The starting design is a 118-residue nanobody that sits against a helical surface of its target, the protein FliT from Methylobacter. All structures and outcomes described here are computed, and none has been checked by experiment.

Target sequence: MHTKADQLLDLTRAMLAAAQSDDWDEFELQEQQRSAMLDVIFGNQDDMESAKLYLADAIEQLLLIDQEITALISQQRDLASQELRHLKHARQGNKAYQIAADDPL

Starting nanobody sequence: EVQLVESGGGVVQPGRSLRLSCAASGFVILLYNMHWVRQAPGKGLEWIGNINNGGITDYNPSLKSLVTISRDDSTNTLYLQMNSLRAEDTAIYYCARAAGRTRPPAYWGKGTLVTVSS

This is the structural model for those sequences.
């Protein structure tokens, strides 16, 4: 029988394995499942603090694994930030809407 | 349900500082990448920065010296500190939760208006 803690960690380890294998489609599938489970667990604001206490060890381990995932993603996050800046350009099409770092000459 | 409520906007004089708040409910902000984004009147979205679930911040280079993102896990609240405000900082300011770690923000608040005017 899998506890909520075991299920969260299984999903998190699956995310790490997918990221290590450069399988970003699988990573996103596993991340969506983890996010849905976290949203169910922590969705009731009144119960949030007791859920944090019950899952404290699992959350700590999850965050440590996520630090390793973050290291693997750092280049991808740079691409996502760059893509967001490009979306601004596509919508505006006008230099008056550029921030200093994105100012087209 | 995921909800984000920004507050702390208003009319401020140029050169002043302002701290915006984003109260989150239905999720634990510690566990997600959180963003601040703004939109000036008649302009597109401008990314301000983010804070990841490890507490590491990343900022738009043009704003880096003027802004600080922080969070308070005990109140489930995200903050944006803005300093030396200018008329061009007039905008609606949004907080947002990323859809995934490699994806753009997907869950947005309704925003809080900041008007910088003498």
């Amino acid at each position: 029988m899998h506890t909520k803690a075991d299920q969260l960690l299984d999903l998190t380890r699956a995310m790490l394995a997918a990221a290590q294998s450069d399988d970003w489609d699988e990573f996103e599938l596993q991340e969506q499942q983890r996010s849905a489970m976290l949203d169910v667990i922590f969705g009731n604001q009144d119960d949030m603090e007791s859920a944090k206490l019950y899952l404290a060890d699992a959350i700590e381990q999850l965050l440590l694994i996520d630090q390793e995932i973050t290291a693997l993603i750092s280049q991808q996050r740079d691409l996502a930030s760059q893509e967001l800046r490009h979306l601004k350009h596509a919508r505006q099409g006008n230099k008056a809407y550029q921030i200093a770092a994105d100012d087209p000459l | 349900e995921v909800q984000l409520v920004e507050s702390g906007g208003g009319v401020v004089q140029p050169g002043r500082s302002l701290r915006l708040s984003c109260a989150a409910s239905g999720f634990v902000i510690l566990l997600y990448n959180m963003h601040w984004v703004r939109q000036a009147p008649g302009k597109g979205l401008e990314w301000i920065g983010n804070i990841n679930n490890g507490g590491i911040t990343d900022y738009n280079p043009s704003l880096k010296s003027l802004v600080t993102i922080s969070r308070d896990d005990s109140t489930n609240t995200l903050y944006l500190q803005m300093n030396s405000l200018r008329a061009e900082d007039t905008a609606i300011y949004y907080c947002a939760r990323a859809a995934g770690r490699t994806r753009p923000p997907a869950y947005w608040g309704k925003g809080t208006l900041v008007t910088v005017s003498s």

Residues are numbered sequentially along each chain, not by an antibody scheme. In the binder's CDR1 loop, Val28, Leu30 and Leu31 cover a largely hydrophobic patch formed by target Leu38, Phe42, Met48, Lys52 and Leu63, while Tyr32 hydrogen-bonds to target Asp39. From CDR2, Asn53 reaches target Leu63 and Asp66. CDR3 supplies two salt bridges, from Arg97 to target Asp39 and from Arg101 to target Asp66, and framework Trp47 rests on target Leu84. Each variant is made from the current lead, initially this design, and compared with it.

The first variant, D58Q in CDR2, is predicted to impair binding. Binder Asp58 has no steady partner in the starting complex, and the glutamine variant cannot be placed reliably on the target. The replacement removes a negative charge, but the contacts do not explain the result.

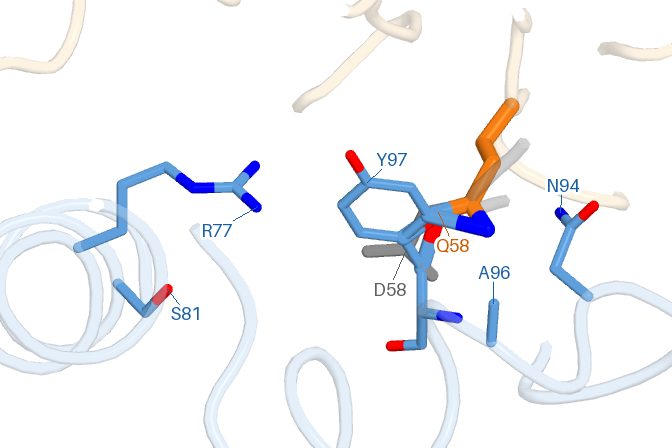
The D58Q site, with the old side chain in gray, the new one in orange and target residues, including Arg77, Ser81 and Tyr97, in blue. Each close-up shows one of several predicted models, with close polar atoms joined by dashes; the description keeps to bonds found in a majority of the models.

Combining G26H and L31W in CDR1 is computed to be unfavorable. Binder Gly26 only grazes the target around Gly43 and Gln45, whereas Leu31 nestles against target Leu38, Phe42 and Leu63. Tryptophan may be too bulky for that site, but the variant has no dependable model and the two effects cannot be separated here.

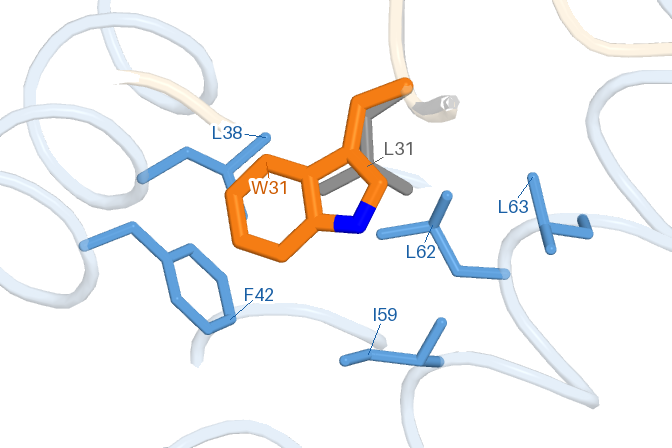
L31W laid onto the earlier design's pose, beside target Leu38, Phe42, Ile59, Leu62 and Leu63.

L30W in CDR1, made together with N53D in CDR2, is predicted to destabilize the complex. Both original residues lie against target Leu63, and Asn53 also hydrogen-bonds to target Asp66. The variant's orientation is uncertain. An aspartate could be repelled by Asp66 and a tryptophan could crowd Leu63, so either replacement may be responsible.

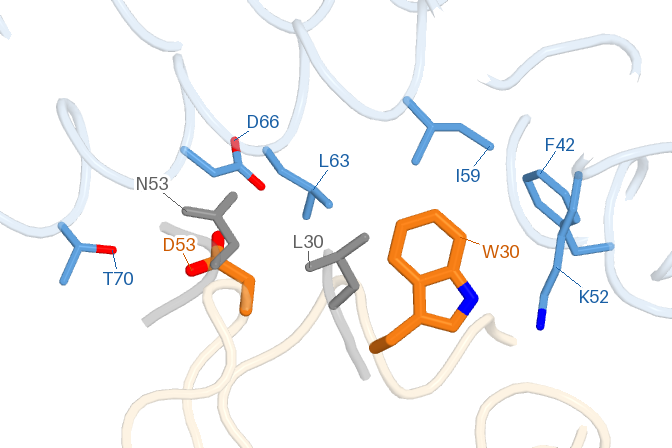
N53D and L30W, with target residues including Phe42, Ile59, Leu63 and Asp66.

The pair N53P in CDR2 and R101L in CDR3 is predicted to improve binding, and this variant becomes the current lead. Binder Arg101 forms a salt bridge with target Asp66 and a hydrogen bond to Thr70, but it also lies near the like charge of target Arg34. Leucine gives up those polar interactions, keeps the backbone hydrogen bond to target Glu31 and settles against target Phe27, Ile69 and Ile73. Binder Pro53 loses the asparagine's hydrogen bond and only brushes target Leu63 and Asp66.

The nanobody also shifts, so that its Gly54 backbone hydrogen-bonds to target Gln67, its Asp73 pairs with target Lys52 and its Trp47 meets target Leu105. Exchanging charge repulsion for hydrophobic contact is a plausible source of the gain, although neither replacement is tested alone.

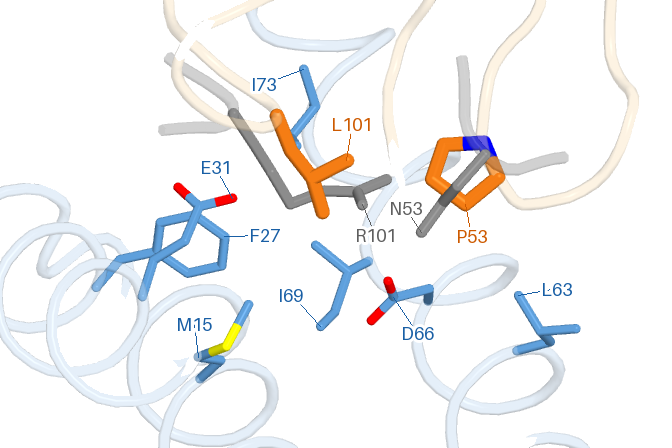
R101L and N53P among target residues including Phe27, Glu31, Leu63, Asp66, Ile69 and Ile73.

G100V in CDR3 is predicted to diminish binding sharply. Binder Gly100 makes only glancing contact with target Glu31, and no reliable arrangement emerges for the valine variant. The loop may need a backbone conformation that glycine allows, or it may lack room for a branched side chain.

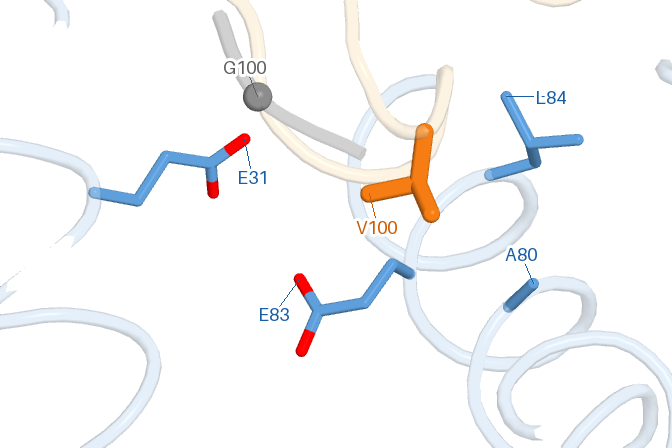
G100V superimposed on the earlier design's pose, with target Glu31, Ala80, Glu83 and Leu84.

Further along CDR3, P105N is computed to be strongly unfavorable. In the current lead, Pro105 leans on target Leu84, while the asparagine variant has no well-defined position on the target. Because proline restricts the backbone, its loss may loosen the loop as well as remove a nonpolar contact.

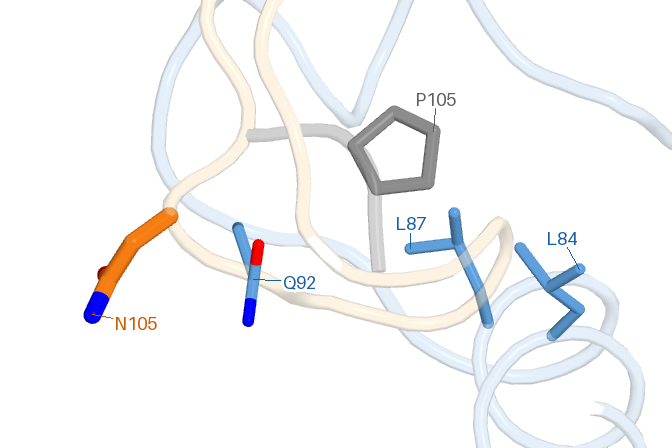
P105N laid onto the earlier design's pose, near target Leu84, Leu87 and Gln92.

On its own, G26H is predicted to stabilize the complex, and it is carried forward. The histidine keeps the backbone hydrogen bond that binder Gly26 makes to target Gln45 in the current lead, and it adds one to the backbone of target Gly43 as the nanobody shifts. This edge of CDR1 appears to benefit from a side chain. The result also casts suspicion on L31W in the earlier pair, although that pair was made in a different background.

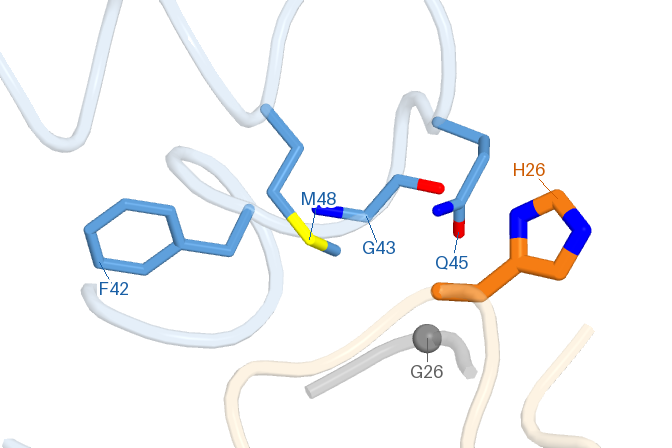
G26H beside target Phe42, Gly43, Gln45 and Met48.

At the same position, H26L leaves predicted binding essentially unchanged, so the current lead keeps histidine. Leucine loses the bond to target Gly43 but retains the backbone bond to Gln45 and lies against that residue. The histidine's own hydrogen bond therefore seems dispensable, perhaps because packing can substitute for it.

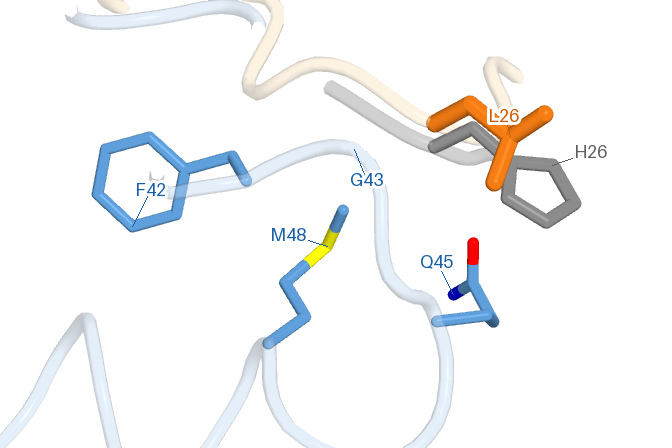
H26L with target Phe42, Gly43, Gln45 and Met48.

I56H in CDR2 is computed to be neutral and is not retained. Both side chains rest on target Thr70, a small residue that can suit polar and nonpolar neighbors alike. A shift adds contacts elsewhere, including binder Leu31 with target Leu63 and binder Arg103 with target Glu28, without a net predicted benefit.

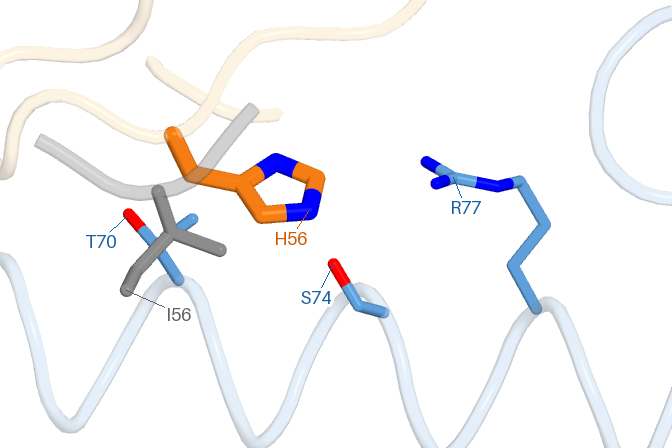
I56H near target Thr70, Ser74 and Arg77.

The CDR1 replacement N33G makes no appreciable difference to predicted binding, and the current lead stands. Neither asparagine nor glycine holds a steady contact with the target, which may be why the change is tolerated even though the nanobody moves.

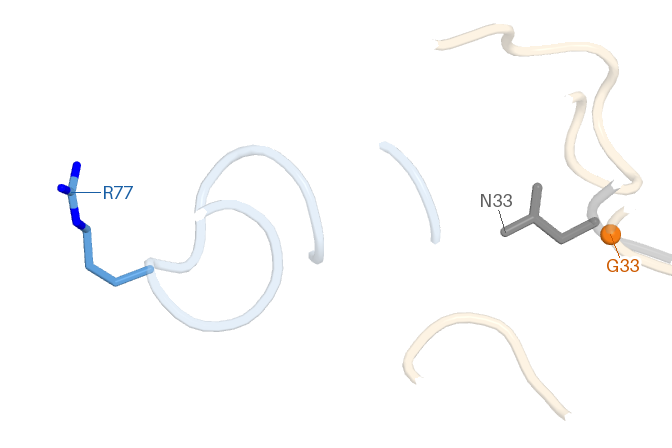
N33G, shown with target Arg77.

Together, L101F and P105L in CDR3 are predicted to impair binding. In the current lead, Leu101 touches target Phe27, Glu31 and Ile69. Phenylalanine keeps these contacts and the backbone hydrogen bond, and extends to target Met15, Asp66 and Ile73. At binder position 105, proline's faint contact with target Ala101 gives way to a leucine with no steady partner. The cost may come from losing the proline, so the merit of phenylalanine by itself remains open.

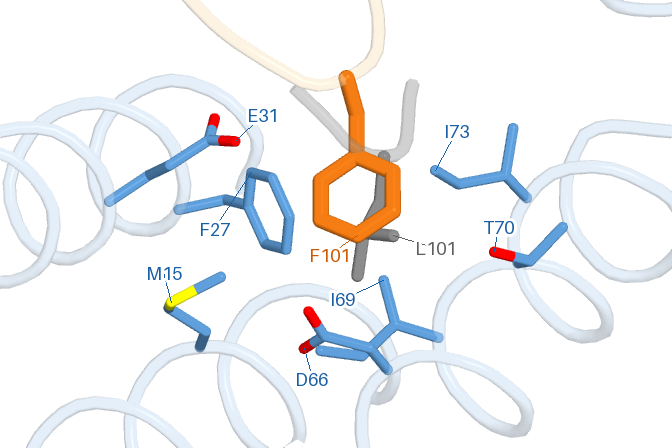
L101F among target residues including Met15, Phe27, Glu31, Ile69 and Ile73.

The single replacement P105F is computed to be unfavorable. Where proline only skims the target, phenylalanine lies across target Ala80, Glu83, Leu84 and Leu87, and the binder's framework gains contacts with target Leu84 and Arg77. However, the accompanying shift separates binder Leu30 from target Leu63 and binder Thr102 from target Ile73. All three variants lacking Pro105 fare worse, which suggests that its effect on loop shape matters more than added contact at this position.

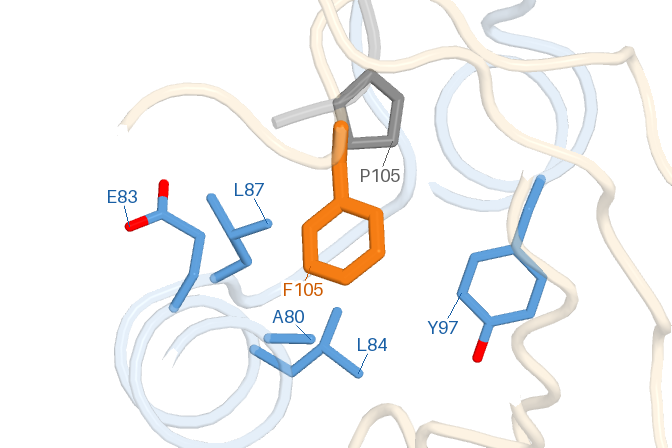
P105F with target Ala80, Glu83, Leu84, Leu87 and Tyr97.

Back in CDR1, H26Y is predicted neither to boost nor to diminish binding, and histidine stays. Like leucine, tyrosine keeps the backbone bond to target Gln45 and rests against it, while losing the bond to Gly43. Three quite different side chains thus serve about equally well here.

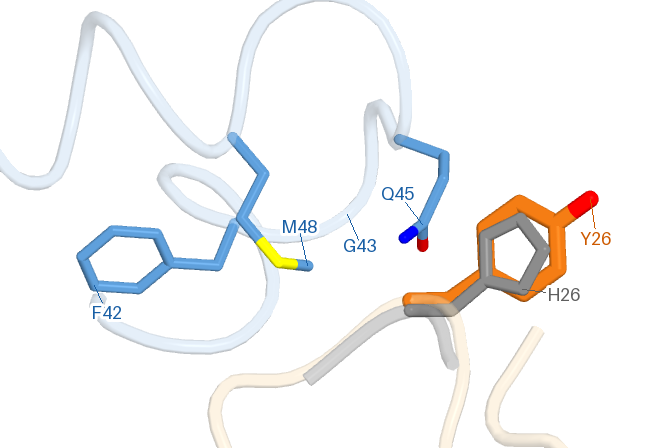
H26Y alongside target Phe42, Gly43, Gln45 and Met48.

F27Y, at the neighboring binder position, is predicted to destabilize the complex. Both rings make only marginal contact with target Phe42 and Met48. The nanobody shifts when the hydroxyl is added, but the contacts offer no clear explanation for the loss.

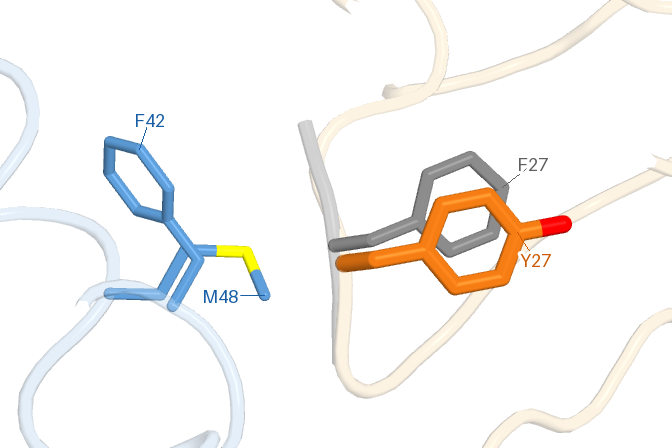
The binder's F27Y replacement, with target Phe42 and Met48.

Y32K in CDR1 is predicted to boost binding greatly, and the variant becomes the current lead. Tyrosine offers a hydrogen bond to target Asp39, whereas lysine forms a salt bridge with it and hydrogen-bonds to both the side chain and the backbone of target Ser35. Binder Leu31 also gains contact with target Ile59 as the complex adjusts. A flexible, positively charged side chain probably suits this site because it can engage the carboxylate and the nearby serine together.

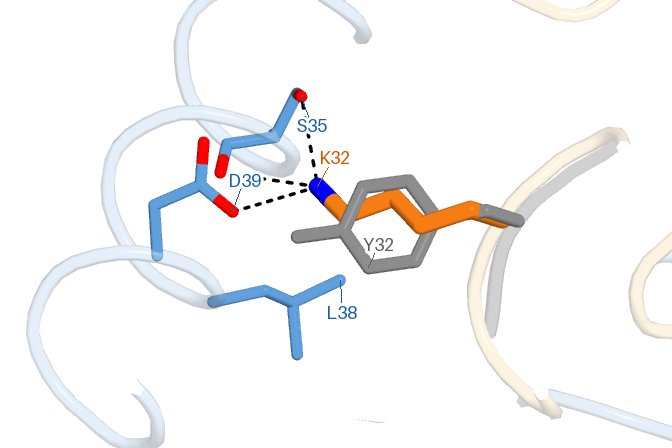
Y32K beside target Ser35, Leu38 and Asp39.

Pairing L31E in CDR1 with T102N in CDR3 is predicted to impair binding severely. In the current lead, Leu31 sits among target Leu38, Phe42 and Ile59, while Thr102 hydrogen-bonds to target Glu28 and touches Ile73. The variant yields no trustworthy model of the complex. Burying glutamate in a hydrophobic patch is likely to be costly, but losing threonine's combination of hydroxyl and methyl groups could also contribute.

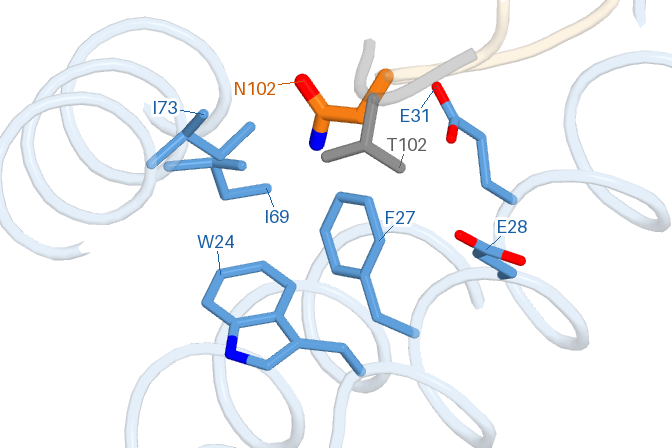
T102N superimposed on the earlier design's pose, with target residues including Phe27, Glu28, Glu31 and Ile73.

The best design in the series carries G26H, Y32K, N53P and R101L. Its interface is modelled with confidence, and it is predicted to bind far better than the starting design.

Final nanobody sequence: EVQLVESGGGVVQPGRSLRLSCAASHFVILLKNMHWVRQAPGKGLEWIGNINPGGITDYNPSLKSLVTISRDDSTNTLYLQMNSLRAEDTAIYYCARAAGLTRPPAYWGKGTLVTVSS

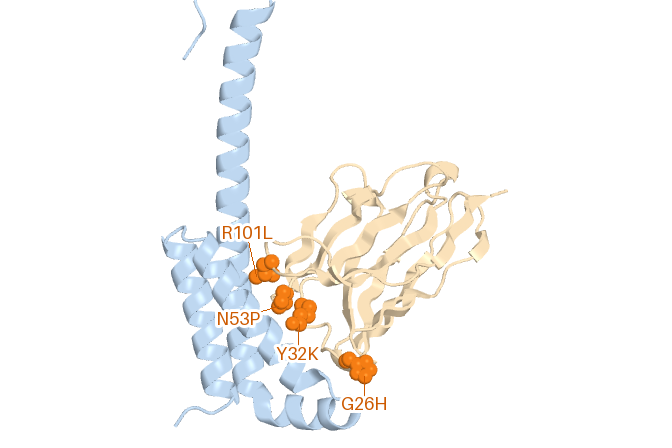
The whole final complex, with the target in pale blue, the binder in pale orange and the side chains that differ from the start as orange spheres.

The predictions favor a binder that covers two hydrophobic patches on FliT with aliphatic side chains of moderate size. Binder Val28, Leu30 and Leu31 occupy the patch around target Leu38, Phe42, Met48, Ile59 and Leu63. Binder Leu101, introduced together with Pro53, occupies the one around target Phe27 and Ile73, assisted by Thr102.

Around these patches they favor complementary charge, most clearly a lysine at binder position 32, which joins Arg97 at target Asp39 and also engages Ser35. In the final model, binder Asp58 and Asp73 pair with target Arg77 and Lys52, respectively, and binder Asn52 and Gly54 hydrogen-bond to target Thr70 and Gln67. Binder position 26 does better with histidine than with glycine and accepts leucine or tyrosine equally well, while positions 33 and 56 tolerate the replacements tried.

The predictions also favor keeping the binder's Phe27, Asp58 and especially Gly100 and Pro105, even where their direct contacts look minor. On the less certain evidence of paired replacements, they argue against tryptophan at binder position 30 or 31 and against an acidic residue at 31 or 53. A larger side chain that simply touches more of the target is no assurance of better predicted binding, particularly if it disturbs the contacts the loops already make.